Side-chain substitutions in a minibinder against an RNA polymerase sigma subunit

The site on the Actinomycetota RNA polymerase sigma subunit presented a mixed chemical problem. Aromatic and aliphatic side chains, which favor burial, lay among charged groups that need water or a polar partner. A binder had to cover the former without stranding the latter. No laboratory measurement was made; both the structures and the effect assigned to each substitution were computed.

Target sequence: MSDVDTPGSGPPGTDDPPGGDDETRFVAMLYREYSRPLLAVVSRLNGGDRQRAEDSVQEVLVRAWRNREKLDPAAPLLPWLVTVARRLVIDEQRARSARPPEIGDERLATLPTGDEVDRLLRSVVVGDALDALSASHREILIETFFRDRTVNQAADVLGIPAGTAKSRVYYALRALRVVLEERGVSS

Starting binder, 66 residues: MPRSFEERFEFLLEQVEEIIDDFDDDDREDIIEDFVEIIEALKRLGRLFGLPNVVDLAESLIERLR

Backbone model:
């Protein structure tokens, strides 16, 4: 019985057309390049609530758009985006805790610091790429890169010949390059 | 002392020449082109993370390989 109209289109926008296509391209670029690593980082900061993480990523990109003239287009954006995301999570935790926090509420005290966020971001970006590799390729890169071993030391740990470990690193790095190109990291 | 993330990235790049040297001469030119492409990808990752020493090392390696 209710008489609900579909909202009609509003009046024409402003007379400033030069920014529209650039704005759309910039936002689309940010979403394409950064939404996946941001979502992974924010999900870990949030305790794994994916829907809230998706909403937070959207807000981070809106803030990047609003600040676009202050951002250096030659500088890496991801560290800045992660910093904004971290602040958003802190602000959301405060909003949820409008009442005084209870004694012993350690959840807020365990939110990652800036250095821990940087390590998490690097782990997420590289970790997502590693997850796309075969198990043997992932394994050799974990032993060499993440565990700070030479290729020969990794061979010893894995119980394989040194030549096998060296060729495996080569093929693992080839595969990693392909994955990174698919995600727009390398050109 | 454990290496930082940036130092580990640099260490990996430094091992690249040893890996290349273990391939036979017959395959080396193709391997070098593959490694240049790999190092270019790692350079962009270093740029994404704001790691200028990684970027500079990657550029230096590409110059030496070409």
């Amino acid at each position: 019985m209710s008489d609900v109209d579909t909202p009609g289109s509003g009046p024409p926008g402003t007379d400033d057309p030069p920014g529209g296509d650039d704005e759309t391209r910039f936002v689309a670029m940010l979403y394409r390049e950064y939404s996946r690593p941001l979502l992974a980082v924010v999900s870990r900061l949030n305790g794994g609530d994916r829907q809230r993480a998706e909403d937070s990523v959207q807000e981070v990109l809106v803030r990047a758009w609003r600040n676009r003239e202050k951002l250096d287009p030659a500088a890496p954006l991801l560290p800045w985006l992660v910093t904004v995301a971290r602040r958003l999570v802190i602000d959301e935790q405060r909003a949820r805790s409008a009442r005084p926090p209870e004694i012993g509420d350690e959840r807020l005290a365990t939110l990652p610091t800036g250095d821990e966020v940087d390590r998490l971001l690097r782990s997420v970006v590289v970790g997502d790429a590693l997850d796309a590799l075969s198990a043997s390729h992932r394994e050799i890169l974990i032993e060499t890169f993440f565990r700070d071993r030479t290729v020969n030391q990794a061979a010893d740990v894995l119980g394989i010949p040194a030549g096998t470990a060296k060729s495996r690193v080569y093929y693992a790095l080839r595969a990693l390059r392909v994955v990174l190109e698919e995600r727009g990291v390398s050109s | 002392m454990p290496r930082s993330f940036e130092e580990r990235f640099e260490f990996l790049l430094e091992q690249v020449e040893e890996i290349i040297d273990d391939f036979d001469d017959d395959d080396r030119e193709d391997i070098i082109e593959d490694f240049v492409e790999i190092i270019e990808a790692l350079k962009r990752l270093g740029r994404l993370f704001g790691l200028p020493n990684v970027v500079d090392l990657a550029e230096s390696l590409i110059e030496r390989l070409r």

In the starting model, the binder's first helix ran from target R122 and F145 past T150 and V151 to K166. Its second helix extended from target Y170 toward Y34, L78 and V125. Each variant was built on the current lead, initially this design, and compared with it.

F23L/F49Q was predicted to be severely damaging. Binder F23 had touched target Y170, and F49 had covered target R122, V125 and V126, but the variant could not be placed reliably. A polar amide may have suited the valines poorly, although neither substitution was tested alone.

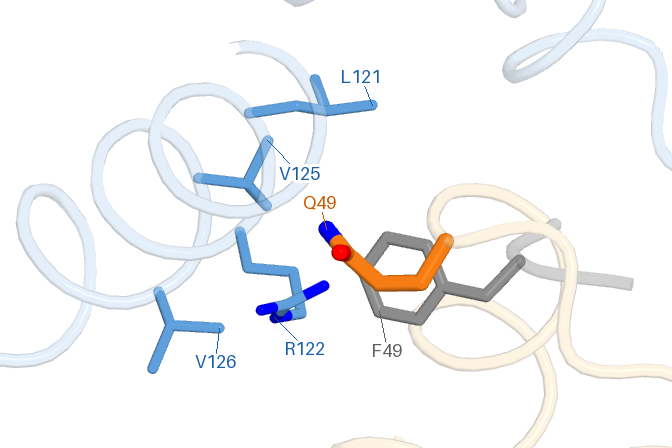
F49Q beside target L121, R122, V125 and V126, with the old side chain in gray, the new one in orange and target residues in blue. Each close-up shows one of several predicted models, with close polar atoms joined by dashes; a bond that most other predictions lack is treated as absent in the text.

With L45I, the modelled interaction got weaker. Isoleucine kept the contact that leucine had made with target V185, but nearby binder F49 lost target V126. Branching closer to the backbone may have disturbed the fit at this end of the second helix.

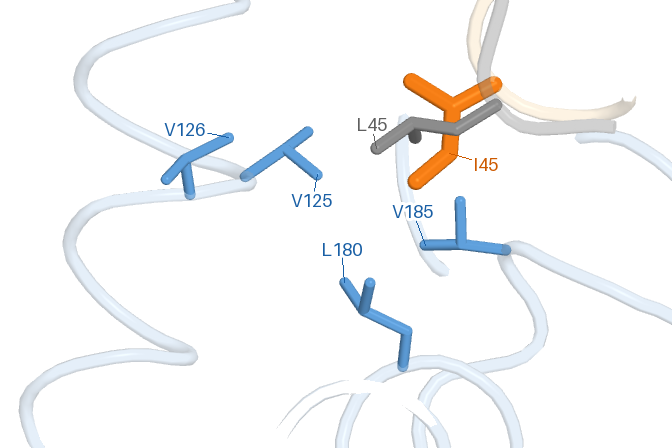
L45I with target V125, V126, L180 and V185.

R44A/F49L was predicted to be advantageous and became the current lead. Alanine retained the arginine's contacts with target S186 and S187 and added V185, while leucine stayed against target R122 and V125 but released V126. Neither a long cation at 44 nor a ring at 49 appeared necessary, but the gain could not be assigned to either substitution.

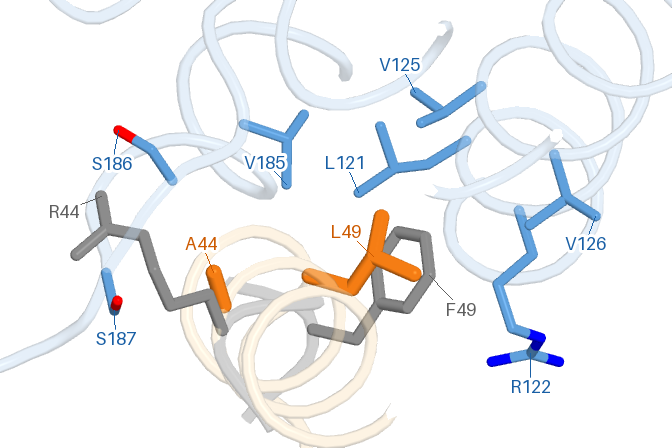
R44A/F49L with target L121, R122, V125, V126 and V185 to S187.

Adding L48Y gave a variant predicted to bind more tightly, and the current lead became R44A/L48Y/F49L. Leucine had reached target Y34 and L78; tyrosine kept both and extended to V125 and V185. Its broad ring plausibly bridged these nonpolar side chains, outweighing the loss of contacts between binder F23 and target Y170 and between binder A44 and target V185.

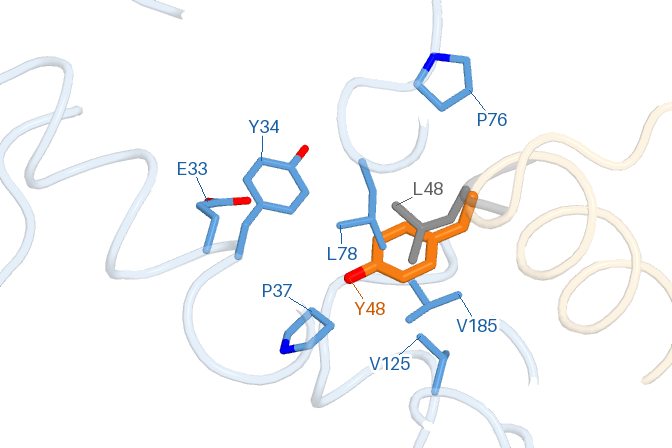
L48Y with target Y34, L78, V125, V185 and neighboring residues.

F35A made the modelled interaction much weaker. The phenylalanine had rested against target Y170, whereas alanine made no persistent contact with the target. Binder I19 picked up Y170, but this apparently did not replace the missing ring.

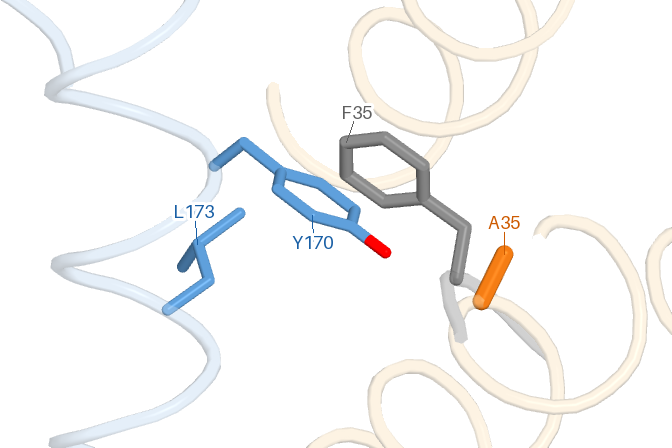
F35A with target Y170 and L173.

F11M was predicted to be tolerated, with no clear change, and was not carried forward. In the first helix, phenylalanine had lain along the target loop at D148, R149 and T150, and methionine kept D148 and R149. A flexible nonpolar chain seemed adequate against this polar loop.

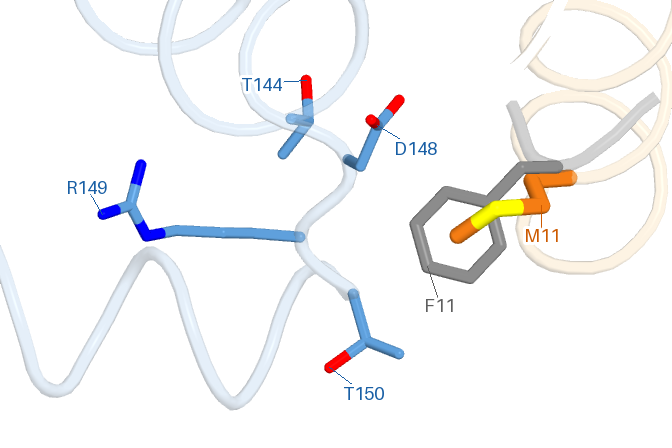
F11M with target T144, D148, R149 and T150.

The F35L variant was predicted to bind far more weakly. Leucine still touched target Y170, but the salt bridge from binder R8 to target D148 disappeared, as did binder F11's contacts with target D148 and R149. Taken with the alanine result, this suggested that the size and flat shape of phenylalanine helped seat the binder in a way that nonpolar contact alone did not.

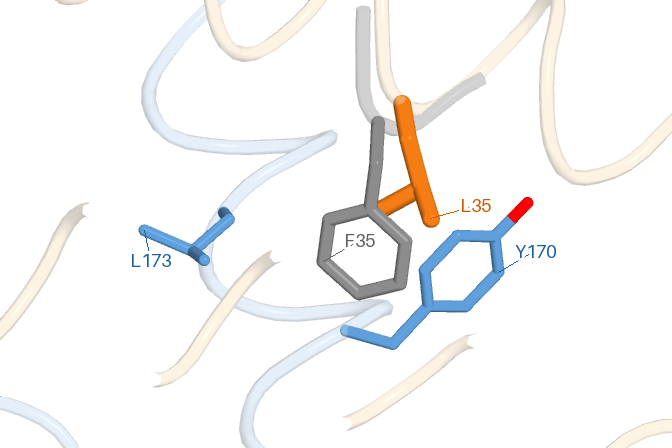
F35L with target Y170 and L173.

For F5Y/L12R, the prediction was of severe damage. Binder F5 and L12 had both met target F145, with F5 also reaching R122 and V126, and no dependable arrangement of the complex remained. Burying a hydroxyl or a positive charge in this largely nonpolar region could have been costly, but the two effects were not separated.

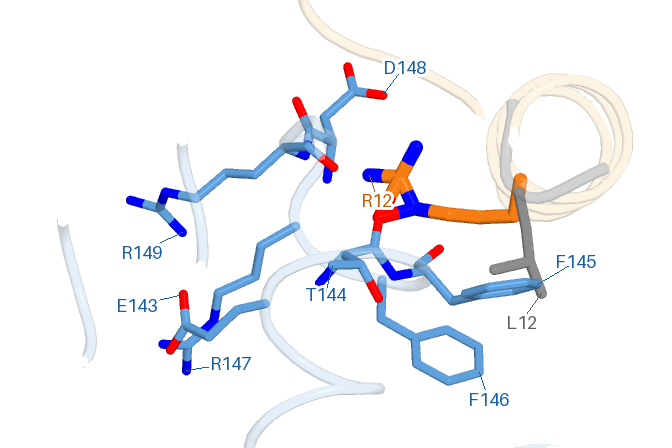
L12R with the target segment from E143 to R149, including F145.

F9N/F11Q greatly weakened the modelled interaction. Binder F9 had only grazed target F145, while F11 had lined target D148 to T150; with both replaced, the binder's position became uncertain. Since methionine had been tolerated at 11, the cause may have been added polarity there or the loss of F9's support for the binder's own fold.

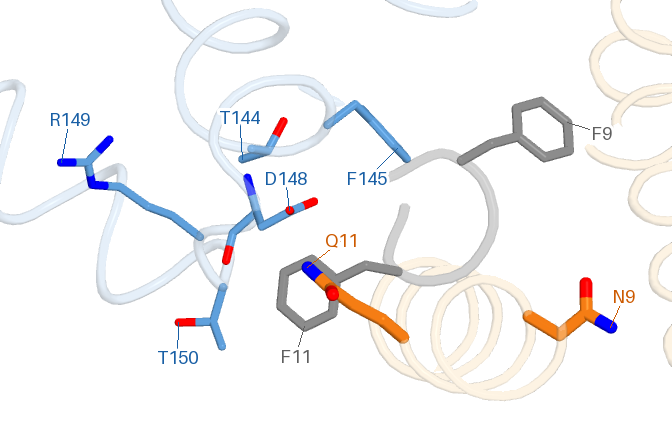
F9N/F11Q with target T144, F145 and D148 to T150.

Y48Q was predicted to bind more weakly. Glutamine retained target L78 but lost the tyrosine's contacts with Y34, V125 and V185. A narrower, polar side chain probably covered this hydrophobic patch poorly, and new contacts from binder F23 and I38 did not compensate.

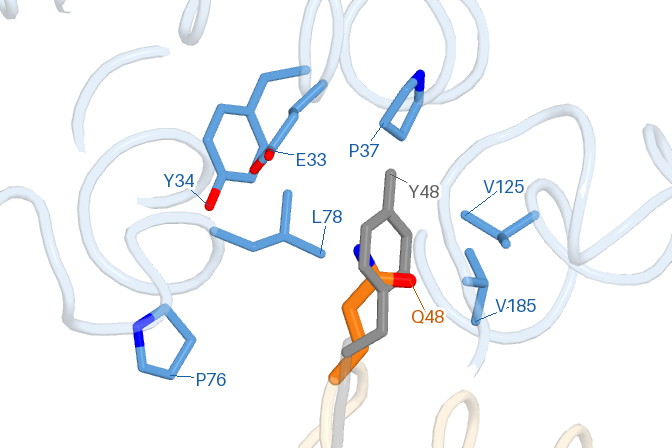
Y48Q with target Y34, L78, V125, V185 and neighboring residues.

F35M/A44L proved highly damaging in the prediction. Methionine still met target Y170 and leucine still met target S186, so the contacts at the substituted positions did not explain the drop. The result agreed with the other replacements of binder F35, although a contribution from A44L could not be excluded.

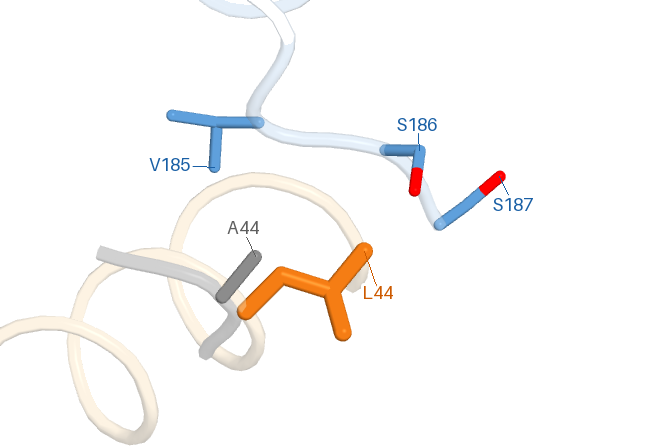
A44L with target V185, S186 and S187.

The modelled interaction got weaker with Q15S. Glutamine had lain against target T150 and V151 and hydrogen-bonded to the V151 backbone, whereas serine held no lasting contact. Although also polar, serine was presumably too short to reach that backbone.

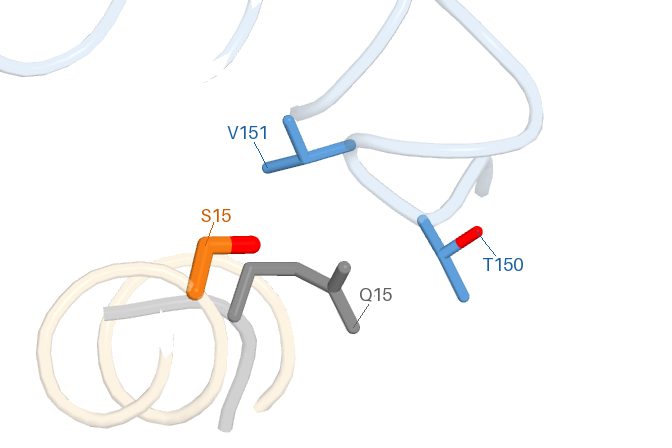
Q15S with target T150 and V151.

I19L/I38F was predicted to bind much more weakly. At binder position 19, leucine kept target K166 but lost V151 and V169; at 38, phenylalanine kept target L173 but lost R174. The salt bridge from binder D22 to target K166 also broke, while one formed from binder E37 to target R177. Both substitutions remained hydrophobic, suggesting a shape mismatch at one or both positions.

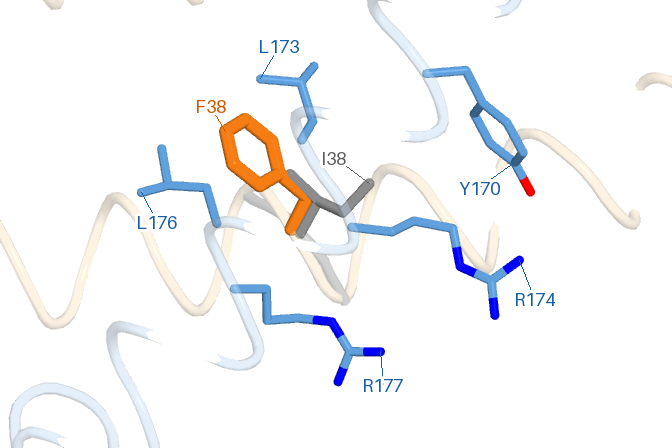
I38F with target Y170, L173, R174, L176 and R177.

A large loss of predicted binding followed I19E/Y48K. Binder I19 had met target V151, K166 and V169, and Y48 had spanned the patch around target L78, but the variant yielded no trustworthy placement. Both substitutions put charge where nonpolar surface had been covered, and either might have been responsible.

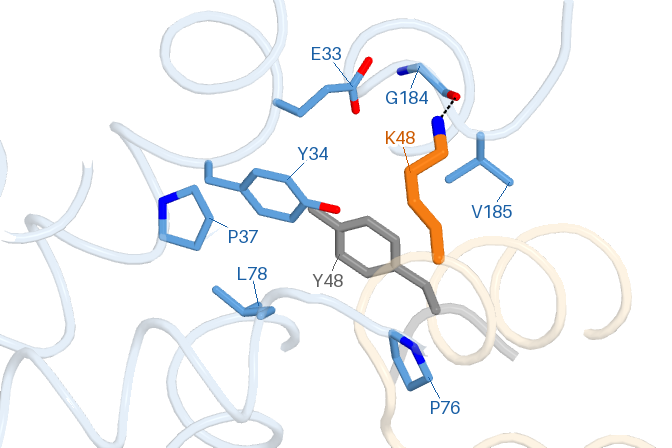
Y48K with target Y34, L78, V185 and neighboring residues.

Y48M was predicted to be damaging. Methionine preserved contact with target L78 and V185 but not with Y34 or V125. Leucine, glutamine and methionine had each covered less of this patch than tyrosine, which pointed to the breadth of the ring rather than hydrophobicity alone.

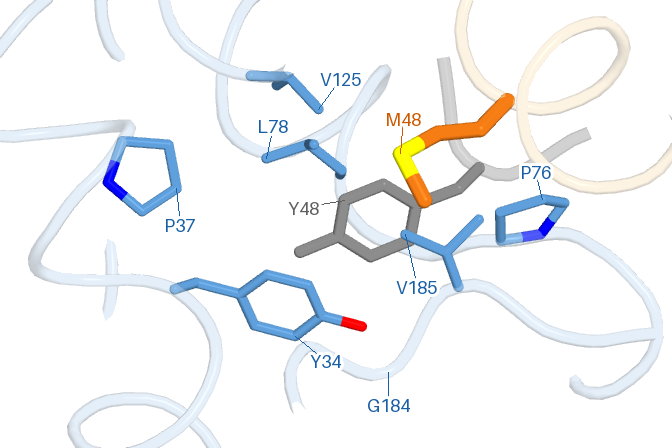
Y48M with target Y34, L78, V125, V185 and neighboring residues.

F5L weakened the modelled interaction. Leucine met the same target residues as phenylalanine, R122, V126 and F145, so these contacts offered no direct explanation. Elsewhere, binder R8 lost its salt bridge to target D148 and binder L49 lost target L121, hinting that the ring had helped position both helices.

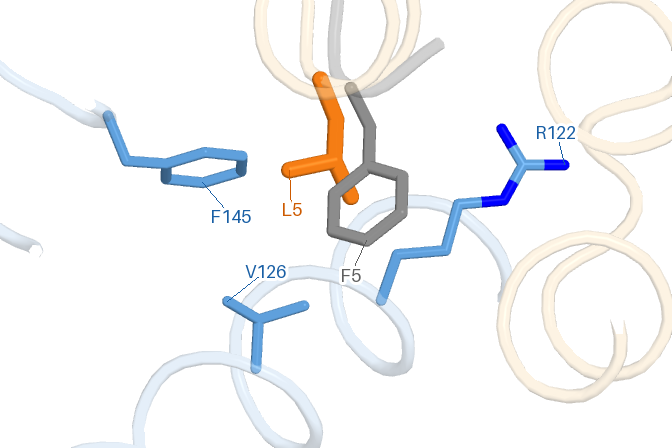
F5L with target R122, V126 and F145.

The best design overall was R44A/L48Y/F49L, which had a confidently modelled interface and was predicted to bind far more tightly than the starting binder.

Final sequence: MPRSFEERFEFLLEQVEEIIDDFDDDDREDIIEDFVEIIEALKALGRYLGLPNVVDLAESLIERLR

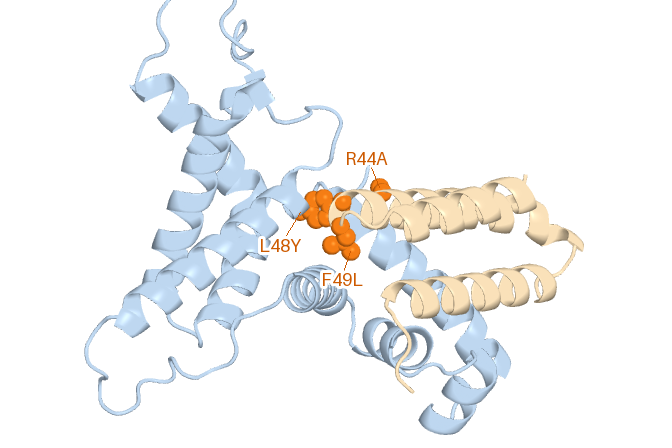
The final complex, with the target in pale blue, the binder in pale orange and side chains that differ from the start as orange spheres.

For this target, the predictions favored aromatic binder side chains at positions 5, 35 and 48: phenylalanine beside target R122, V126 and F145, phenylalanine against target Y170, and tyrosine across target Y34, L78, V125 and V185. They also favored binder Q15, long enough to hydrogen-bond to the target V151 backbone, and leucine over isoleucine at 45. Binder position 11 accepted phenylalanine or methionine. Paired substitutions gave less direct support for binder A44 and L49, and for retaining L12, I19 and I38. The best model also kept salt bridges from binder R8 to target D148 and from binder D22 to target K166, though neither was tested directly. The predictions argued against replacing the rings at 5, 35 and 48 with nonaromatic side chains, shortening position 15 and, more tentatively, placing polar or charged groups against the target's nonpolar patches.